# Substitutions in an antibody Fv directed at a putative Pseudomonas quinol monooxygenase

The target was a putative quinol monooxygenase from Pseudomonas, and the sequence used may be one domain of it. The site was largely helical, with the neighbouring strands contributing at its edge. Nothing was tested in an assay, and all structures and effects on binding described here are a model's predictions.

Target sequence: MSTTELENTQVHIIATLKAIAGEESRLAEMLSVLVSASRAEPGCIHYVLHVDTEHSGTFVIYEAWSSQAALDEHTTTAHFLSFVSAAESLCSEPTHLQTLKLIR

Starting Fv: VH: QVQLLESGGGLVQPGRSLRLSCAASGFTVNDFSMHWVRQPPGKGLEWVSGSYPGDGAAVYADSVKGRFTISRDSAKNSLHLQMNSLRVEDTALYYCAKGSLYYGRNGELTLAIDIWGQGTMVTVSS VL: AIRMTQSPSSLSASVGDRVTITCRASQSIESYLNWYQQKPGKAPNLLIYAASTLHSGVPSRFSGSGSGTDFTLTISSLQPEDFATYYCQQEYIFPLTFGGGTKVEIK

Here is the predicted structure of the unmutated complex.
């Protein structure tokens, strides 16, 4: 299986999170912890946190997982479930998810 | 004035338990990342555990996972480390430490450890 | 866990010397590296975070550089109060890990 074919079995996600006004720093701290924990998962290829330069309370995570099974495992981890629970009080809306396929 | 004061260290036999406490003043422990870092006599620093803001974002070094439990007490504004099944290699000065949010010159988001206590000595021997 | 390797383990230098300490990570940690100074009998102090950003109150003779796997702490003109052990520490991935330390002795 070529390198391109292996990369095409990967799962790529953009997750967008919007902080409640006044909770931006707390959400950033919790996302930083989630990033460092998620990077330790065997199936995690990339897990990179960004902030929207025009909307300082909007955060974006760029994720790459080795397979759908790896992503499924991620959603059962203590660090993921703990974050989801805490995010209910920190985010102004549900996390927006886009699933992507690498094409170039 | 920000301070951390550890207590609960002492001499214990292998296989026994010990509970460390860290009293914080000048800040609210629930607002910051909190850590235990240990230093065996004459040796280097080893991160033991971290407790992060939110619902049980607790992480551990592999050497203590399953034996040690980090926790916070918001009413007392304190951090704790329950150490079970102690081993001789757990012998060290245990520091309580606080992290804060810092942005690097290039915008890097960090939770660097900026305040340390004086440490409490744990000696595990027969 | 990411292994952090510091070199040298110890060094001796004269007041006024330029001192360089290196830290190597077993995999890329980008710029998520912190430096600490620990004087004898004292708790560590934060010197540098994000590889190159000086913590408040740290003298400008201290500087940090590097990214990826290779990092350097430099003291441009060693002072008597710089006698200490220096530690690097990564925060890219859990568990957090420290280097083995570099002891700086003043001749």
């Amino acid at each position: 299986m070529s390198t391109t074919e292996l990369e095409n079995t990967q799962v790529h996600i953009i997750a967008t999170l919007k902080a409640i006004a006044g909770e931006e720093s707390r959400l950033a701290e919790m996302l930083s912890v989630l990033v460092s924990a998620s990077r330790a998962e065997p199936g995690c290829i990339h897990y990179v946190l960004h902030v929207d330069t025009e909307h300082s309370g909007t955060f974006v995570i760029y994720e790459a997982w080795s397979s759908q099974a790896a992503l499924d495992e991620h959603t059962t981890t203590a660090h993921f479930l703990s974050f989801v629970s805490a995010a209910e009080s920190l985010c102004s809306e549900p996390t927006h998810l886009q699933t992507l396929k690498l094409i170039r | 004035q920000v301070q951390l004061l550890e207590s609960g260290g002492g001499l214990v036999q292998p296989g026994r338990s010990l509970r460390l406490s860290c009293a914080a003043s000048g800040f609210t422990v629930n607002d910051f990342s909190m850590h235990w870092v240990r230093q065996p006599p004459g040796k280097g620093l080893e991160w033991v555990s971290g407790s992060y803001p939110g619902d049980g974002a607790a992480v551990y070094a592999d050497s203590v996972k399953g034996r040690f439990t980090i926790s916070r007490d918001s009413a007392k504004n304190s951090l704790h480390l329950q150490m079970n099944s102690l081993r001789v290699e757990d012998t060290a000065l245990y520091y309580c430490a606080k992290g804060s949010l810092y942005y690097g010159r290039n915008g890097e988001l960090t939770l660097a450890i900026d305040i340390w206590g004086q440490g409490t000595m744990v000696t595990v021997s027969s | 866990a990411i292994r952090m390797t510091q070199s040298p383990s110890s060094l001796s230098a004269s007041v006024g010397d330029r001192v360089t300490i290196t830290c190597r990570a077993s995999q890329s940690i980008e710029s998520y590296l912190n430096w600490y100074q620990q004087k004898p009998g004292k708790a560590p102090n934060l010197l540098i975070y994000a590889a190159s950003t000086l913590h408040s109150g740290v003298p400008s003779r201290f500087s940090g550089s590097g990214s990826g796997t290779d990092f350097t702490l430099t003291i441009s003109s060693l002072q008597p109060e710089d006698f200490a052990t220096y530690y690097c520490q990564q925060e890219y991935i859990f568990p957090l890990t420290f280097g083995g330390g570099t002891k700086v002795e003043i001749k």

Numbering runs sequentially along each chain and follows no antibody scheme. The site comprised the target's helical face from S25 to A40, the helical residues A78, H79 and S82, and the strand residues L49 and F59.

In the starting complex, heavy-chain D31 formed a salt bridge with target R26, Y52 of that chain lay against target V33, and the CDR-H3 leucines covered target S25, A28, E29 and S32. Light-chain residues 91 to 94, in CDR-L3, ran along the target from V33 to A40. Each candidate was built on and compared with the template, meaning the best design at that point.

## Light-chain loops and CDR-H3

Light-chain Y32E ranked far lower than the starting design. This CDR-L1 tyrosine had no stable contact with the target, yet the complex could not be modelled reliably without it. The ring may have supported the neighbouring loops.

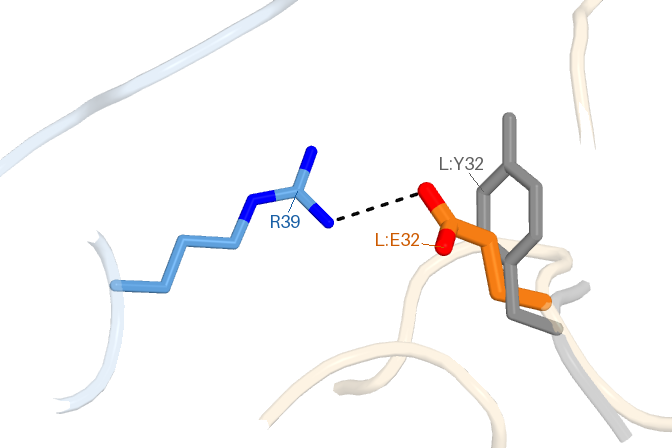
Light-chain Y32E near target R39, with the old side chain in gray, the new one in orange and target residues in blue. In every panel, a dashed line is a polar contact in that particular model; the text follows the consensus of the predictions, so the two can differ.

The predicted effect of light-chain Y92D was strongly negative. The tyrosine had rested against target R39 and made backbone hydrogen bonds to target S36 and R39, whereas the aspartate gave no dependable model of the complex. A short carboxylate is probably a poor substitute for a ring that can cover the arginine side chain.

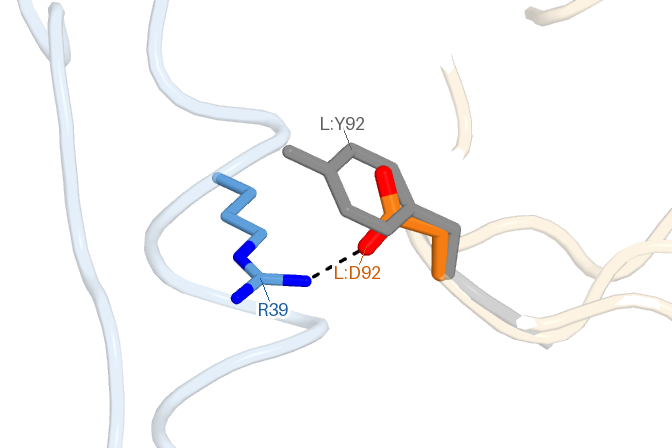
Light-chain Y92D beside target R39.

A candidate combining heavy-chain Y103V/L109F with light-chain I93S ranked lower. Heavy-chain F109 kept target A28 and exchanged target S32 for V51 and F59, while V103 lost the tyrosine's marginal contact with target A28. Light-chain S93 retained target R39 but not A40, and the backbone hydrogen bond from light-chain Y92 to target S36 disappeared. These losses may have outweighed the new aromatic packing, although no single substitution could be blamed.

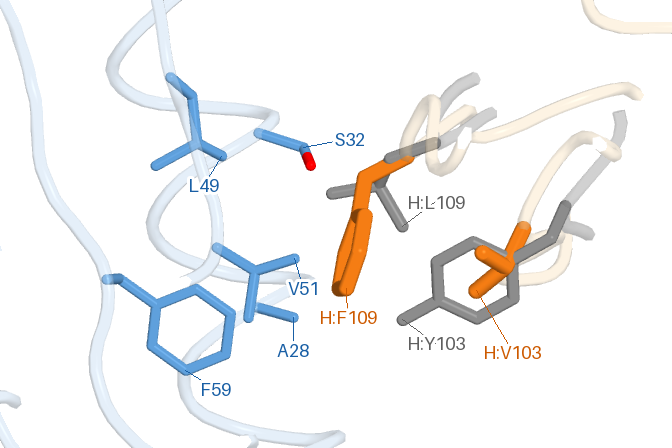
Heavy-chain L109F and Y103V with target A28, S32, L49, V51 and F59.

## The periphery and CDR-H2

Heavy-chain N30S together with light-chain E30D/H55Q ranked higher, and all three substitutions entered the template. None of these positions, in CDR-H1, CDR-L1 and CDR-L2 respectively, held a steady contact with the target before or after. The contacts therefore did not explain the gain.

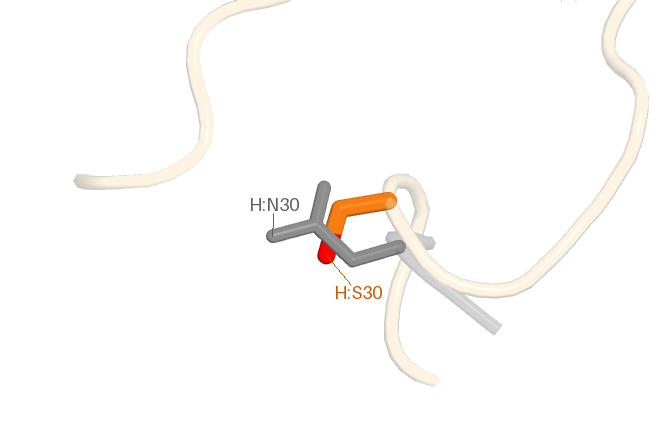
Heavy-chain N30S, with no target residue near enough to be drawn.

For heavy-chain Y52L, the predicted effect was negative. Leucine preserved the contact with target V33, and the adjacent heavy-chain P53 gained target M30 and V33. In CDR-H3, however, L101 moved from target S25 to A28, L109 lost target S32 and L111 lost target E29. The smaller side chain seemed to let CDR-H2 approach the helix at some cost to CDR-H3.

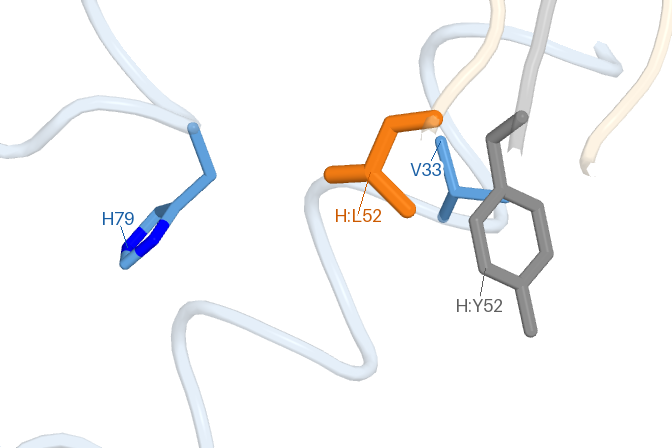
Heavy-chain Y52L with target V33 and H79.

## CDR-L3 at the end of the target helix

Light-chain I93E ranked below the template. Isoleucine had spanned target R39 and A40, but glutamate touched only R39 and formed no salt bridge with it. Light-chain Y92 lost its backbone hydrogen bond to target S36, and heavy-chain L101 and L111 lost target S25 and E29, respectively. The position appeared to need nonpolar surface more than a complementary charge.

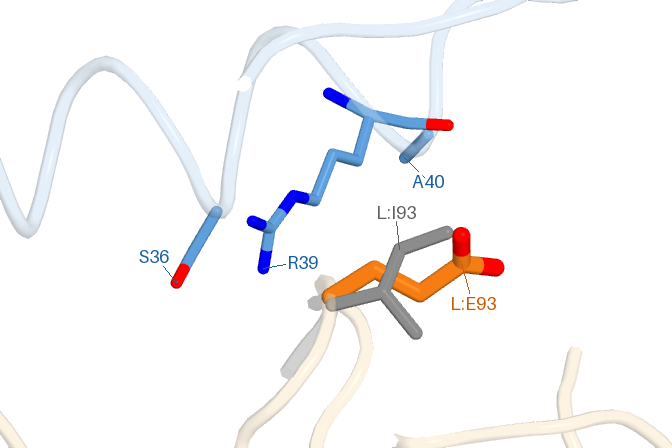
Light-chain I93E with target S36, R39 and A40.

Light-chain I93V had a positive predicted effect and was carried forward. Valine, which is also β-branched but one carbon smaller, covered both target R39 and A40. The salt bridge between heavy-chain D31 and target R26, absent from the preceding template, returned, while light-chain E91 lost its backbone hydrogen bond to target S36. The trimmed side chain may have allowed a better overall seating of the Fv.

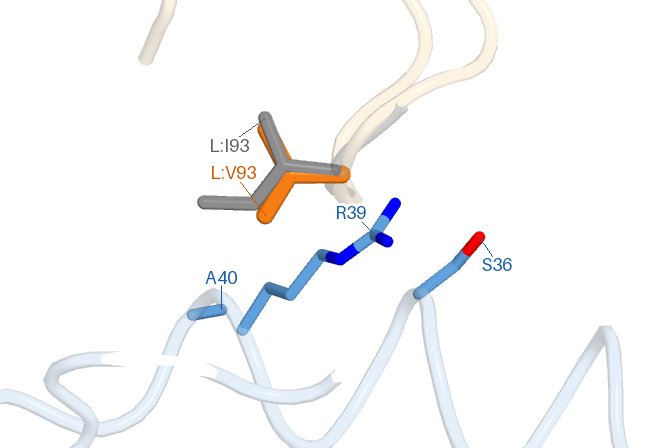
Light-chain I93V against target S36, R39 and A40.

With light-chain S31N/Y32E/V93S, the design ranked much lower. Light-chain N31 stayed clear of the target, E32 formed a salt bridge with target R39, and S93 lost target A40. In the heavy chain, S33 gained a backbone hydrogen bond to target E29 and L101 gained target A28, but L109 left target A28 and S32 for L49, and L111 lost target E29. The new polar interactions apparently did not compensate for the altered packing.

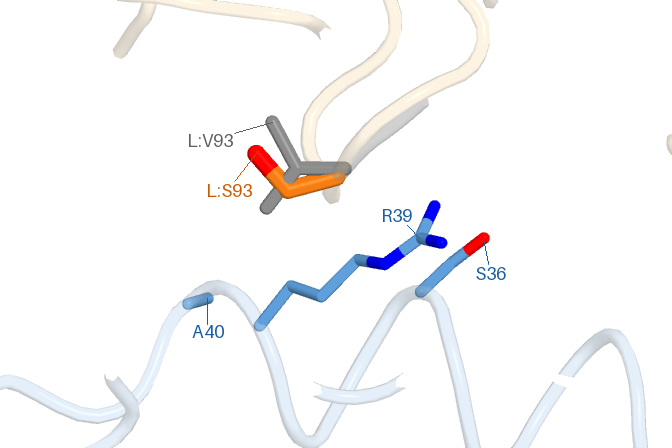
Light-chain V93S with target S36, R39 and A40.

Heavy-chain D31S/F32Y/L101V plus light-chain F94I had a large negative predicted effect. The Fv could no longer be placed on the target with any certainty. In the template, heavy-chain D31 had paired with target R26, L101 had contacted target S25, and F32 had made no lasting contact. Light-chain F94 had covered target V33, S36 and A37, with a main-chain hydrogen bond to S36. Loss of that ring was a plausible cause, but it was not tested separately.

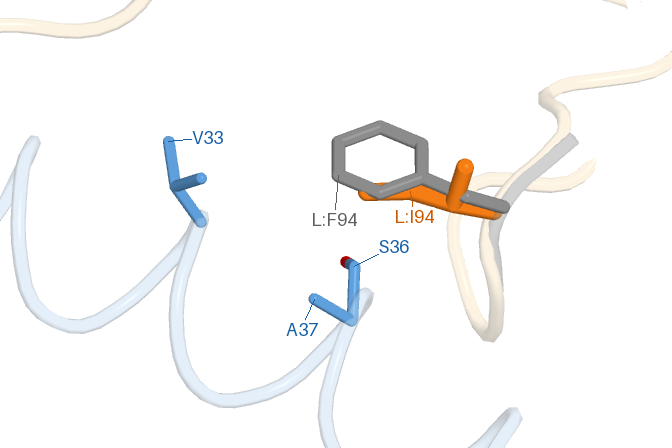
Light-chain F94I with target V33, S36 and A37.

## The middle of the helix and its flanks

Heavy-chain G99L ranked lower. Glycine at this position near the base of CDR-H3 had made no steady contact, and leucine only grazed target E29. Heavy-chain Y52 gained target A37 and H79, and P53 gained target M30, but L109 lost target A28 and S32, and L111 lost target E29. In these surroundings, the added bulk seemed to shift contact from CDR-H3 toward CDR-H2.

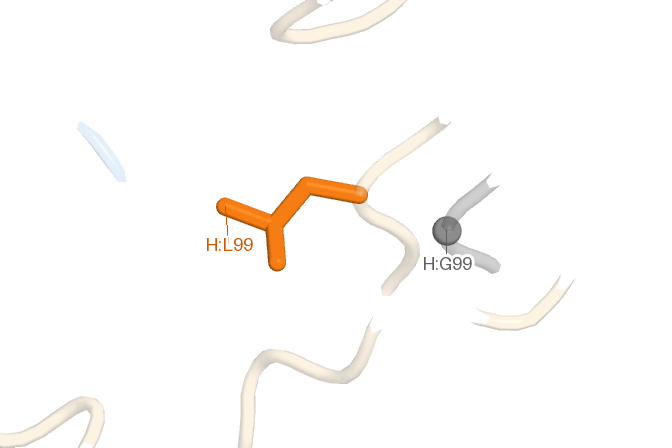
Heavy-chain G99L, shown without target residues because none lay close enough.

Light-chain Y32E, introduced alone into the current template, ranked far lower. This time the glutamate was modelled in a salt bridge with target R39. Heavy-chain L109 lost target S32 and gained L49, while heavy-chain P53 and L101 picked up target M30 and A28, respectively. An exposed ion pair often contributes little, and this one probably could not replace the tyrosine's structural role.

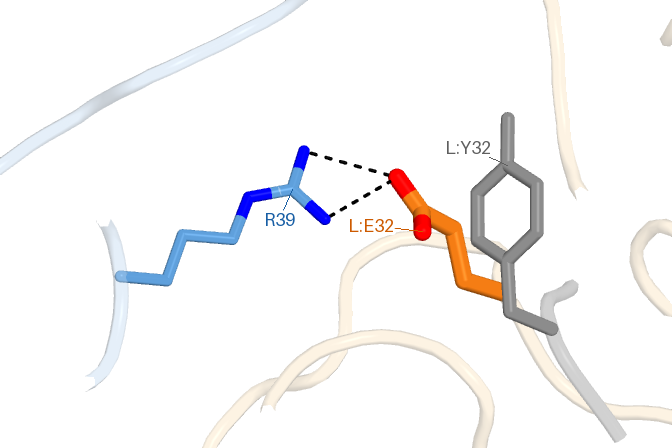
Light-chain Y32E and target R39.

The predicted effect of heavy-chain Y52L on this template was strongly negative. Leucine only brushed target V33, A37 and H79, where tyrosine had packed against V33. Heavy-chain P53 gained target M30 and V33, and A57 gained target A78. However, heavy-chain L109 and L111 lost target S32 and E29, respectively, and light-chain F94 lost target V33. Removing the ring may have left the centre of the interface underfilled.

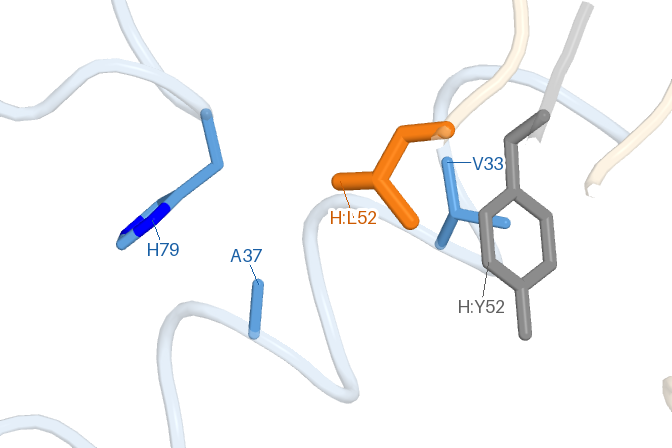
Heavy-chain Y52L among target V33, A37 and H79.

Heavy-chain Y52L/T110V with light-chain Y32E ranked far below the template. Heavy-chain L52 kept target V33, V110 made no more contact than the threonine had, and light-chain E32 paired with target R39. Heavy-chain P53 and L101 gained contacts along the helix, but L109 lost target A28 and S32, and L111 lost target E29. Both Y52L and Y32E had been unfavourable alone, so little could be inferred about T110V.

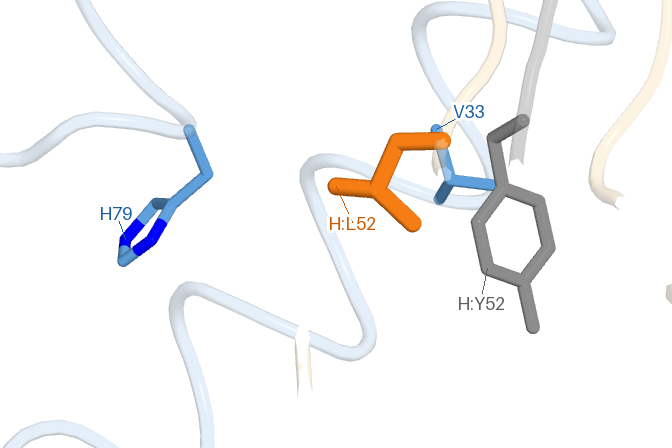
Heavy-chain Y52L beside target V33 and H79.

Heavy-chain L111I left the ranking essentially unchanged and was not retained. Isoleucine contacted target E29 and S32 just as leucine had, and light-chain E91 regained its backbone hydrogen bond to target S36. Either aliphatic isomer appeared to suit this surface.

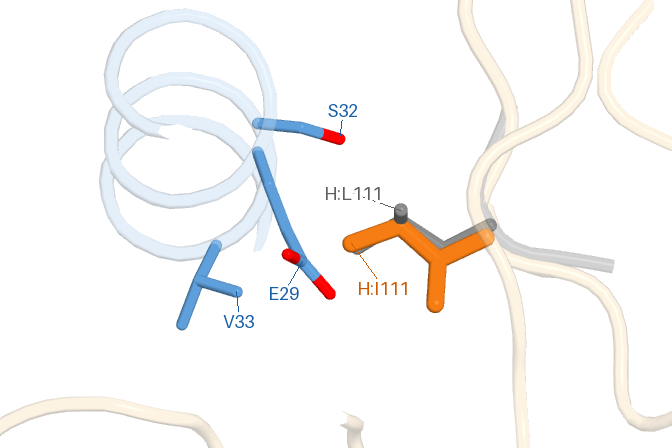
Heavy-chain L111I with target E29, S32 and V33.

## CDR-H1 and the surrounding loops

Heavy-chain F32H/Y52L/G99L with light-chain L96F ranked higher and became the template. Heavy-chain H32 formed a hydrogen bond to target E29, which phenylalanine could not offer, and L52 kept target V33. Heavy-chain L99 lightly touched target E29 and V33, and light-chain F96 just reached target S36, both from positions that had lacked stable contacts. Heavy-chain P53 gained target M30 and V33, and A57 gained target A78, although L109 and L111 again lost target S32 and E29, respectively.

Y52L and G99L had each ranked lower alone, so their effects depended on context. The larger residues at heavy-chain 99 and light-chain 96 may have filled space vacated by the tyrosine, while the histidine gave target E29 a new partner. No candidate separated these contributions.

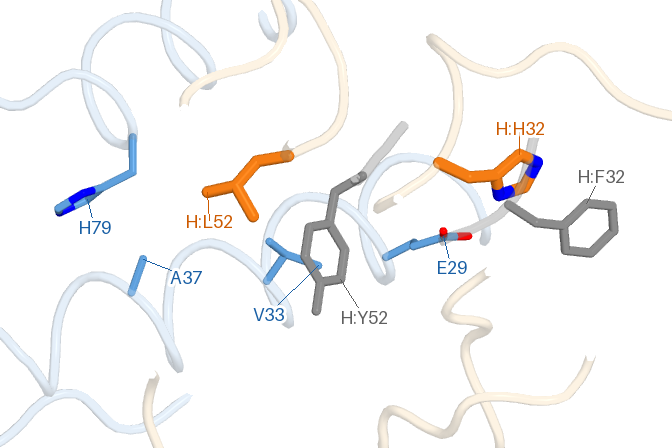
Heavy-chain Y52L and F32H with target E29, V33, A37 and H79.

For heavy-chain H32K/G56T with light-chain Y92E, the predicted effect was negative. Heavy-chain K32 replaced the hydrogen bond to target E29 with a salt bridge. Heavy-chain T56 hydrogen-bonded to target S82, which glycine had scarcely reached, but the neighbouring D55 lost both its hydrogen bond and its packing there. Light-chain E92 kept the tyrosine's contacts with target S36 and R39. The trade at target S82 or the missing ring could have been responsible, but the contacts did not settle the matter.

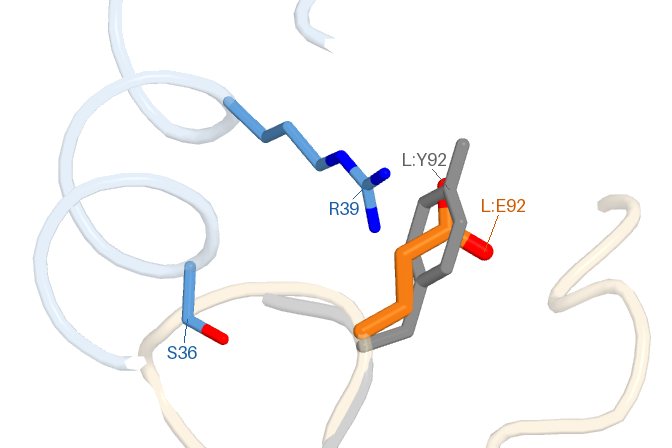
Light-chain Y92E with target S36 and R39.

Heavy-chain L109E combined with light-chain Y92K/V93D ranked much lower. No trustworthy model of the complex emerged. Heavy-chain L109 had lain loosely over the mostly nonpolar patch of target A28, S32, L49 and F59, while light-chain Y92 had covered target R39 and V93 both R39 and A40. Charges at these three packing positions were probably hard to accommodate, and the lysine may also have been repelled by target R39.

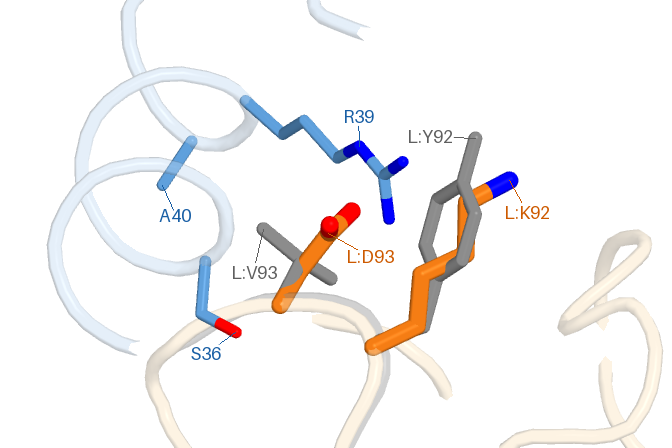
Light-chain Y92K and V93D with target S36, R39 and A40.

Heavy-chain D31Y had a roughly neutral predicted effect and was not adopted. In this template the aspartate was only in marginal contact with target R26 and E29, and tyrosine instead lay against R26. An acidic residue thus seemed dispensable at this edge.

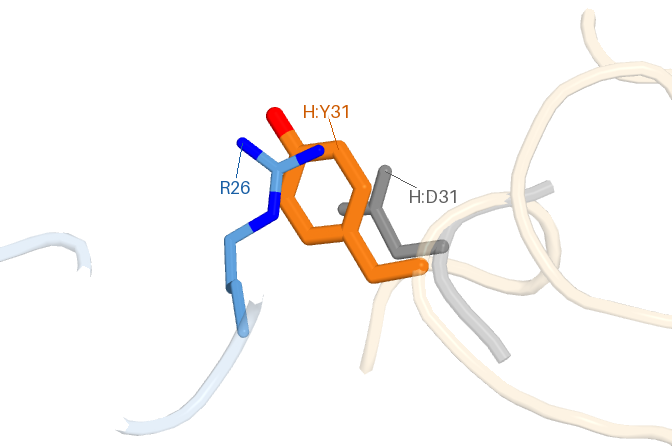
Heavy-chain D31Y next to target R26.

## The resulting interface

The best design carried heavy-chain N30S/F32H/Y52L/G99L and light-chain E30D/H55Q/I93V/L96F. It ranked far higher than the starting Fv, and its interface was predicted with confidence.

Final Fv: VH: QVQLLESGGGLVQPGRSLRLSCAASGFTVSDHSMHWVRQPPGKGLEWVSGSLPGDGAAVYADSVKGRFTISRDSAKNSLHLQMNSLRVEDTALYYCAKLSLYYGRNGELTLAIDIWGQGTMVTVSS VL: AIRMTQSPSSLSASVGDRVTITCRASQSIDSYLNWYQQKPGKAPNLLIYAASTLQSGVPSRFSGSGSGTDFTLTISSLQPEDFATYYCQQEYVFPFTFGGGTKVEIK

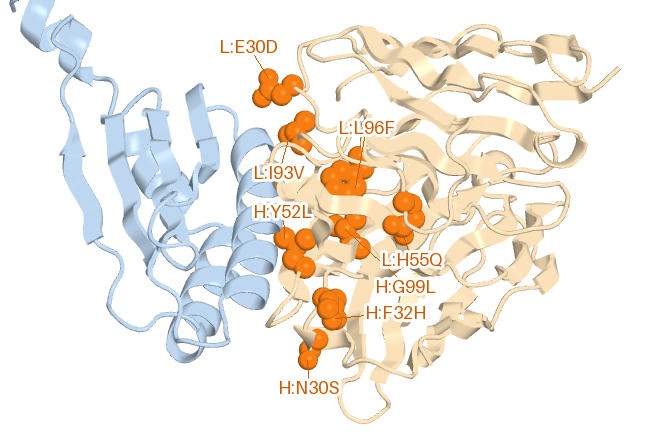
The whole final complex, with the target in pale blue, the binder in pale orange and side chains that differ from the start as orange spheres.

The predictions favoured mainly nonpolar coverage of the target helix, secured by hydrogen bonds. At one end, CDR-L3 made backbone hydrogen bonds to target S36 and R39. There the preferred light-chain side chains were tyrosine at 92 against target R39, a small branched hydrophobe at 93 over target R39 and A40, and phenylalanine at 94 over target S36 and A37.

In the heavy chain, L52 and P53 covered target V33, with P53 also reaching M30. L101 lay over target A28 and E29, and L111 over target S32 and V33, with isoleucine tolerated at 111 on an earlier template. H32 hydrogen-bonded to target E29, while D55 and A57 held target S82 and A78, respectively. Leucines at heavy-chain 52 and 99 were favoured only when introduced together with heavy-chain H32 and light-chain F96.

The predictions argued against replacing light-chain Y32 with glutamate, despite the tyrosine's lack of direct contact, and against polar or charged residues at light-chain 92 and 93. Above all, they disfavoured giving up aromatic or aliphatic side chains to place acidic ones near target R39, since such candidates ranked lower even when a salt bridge formed.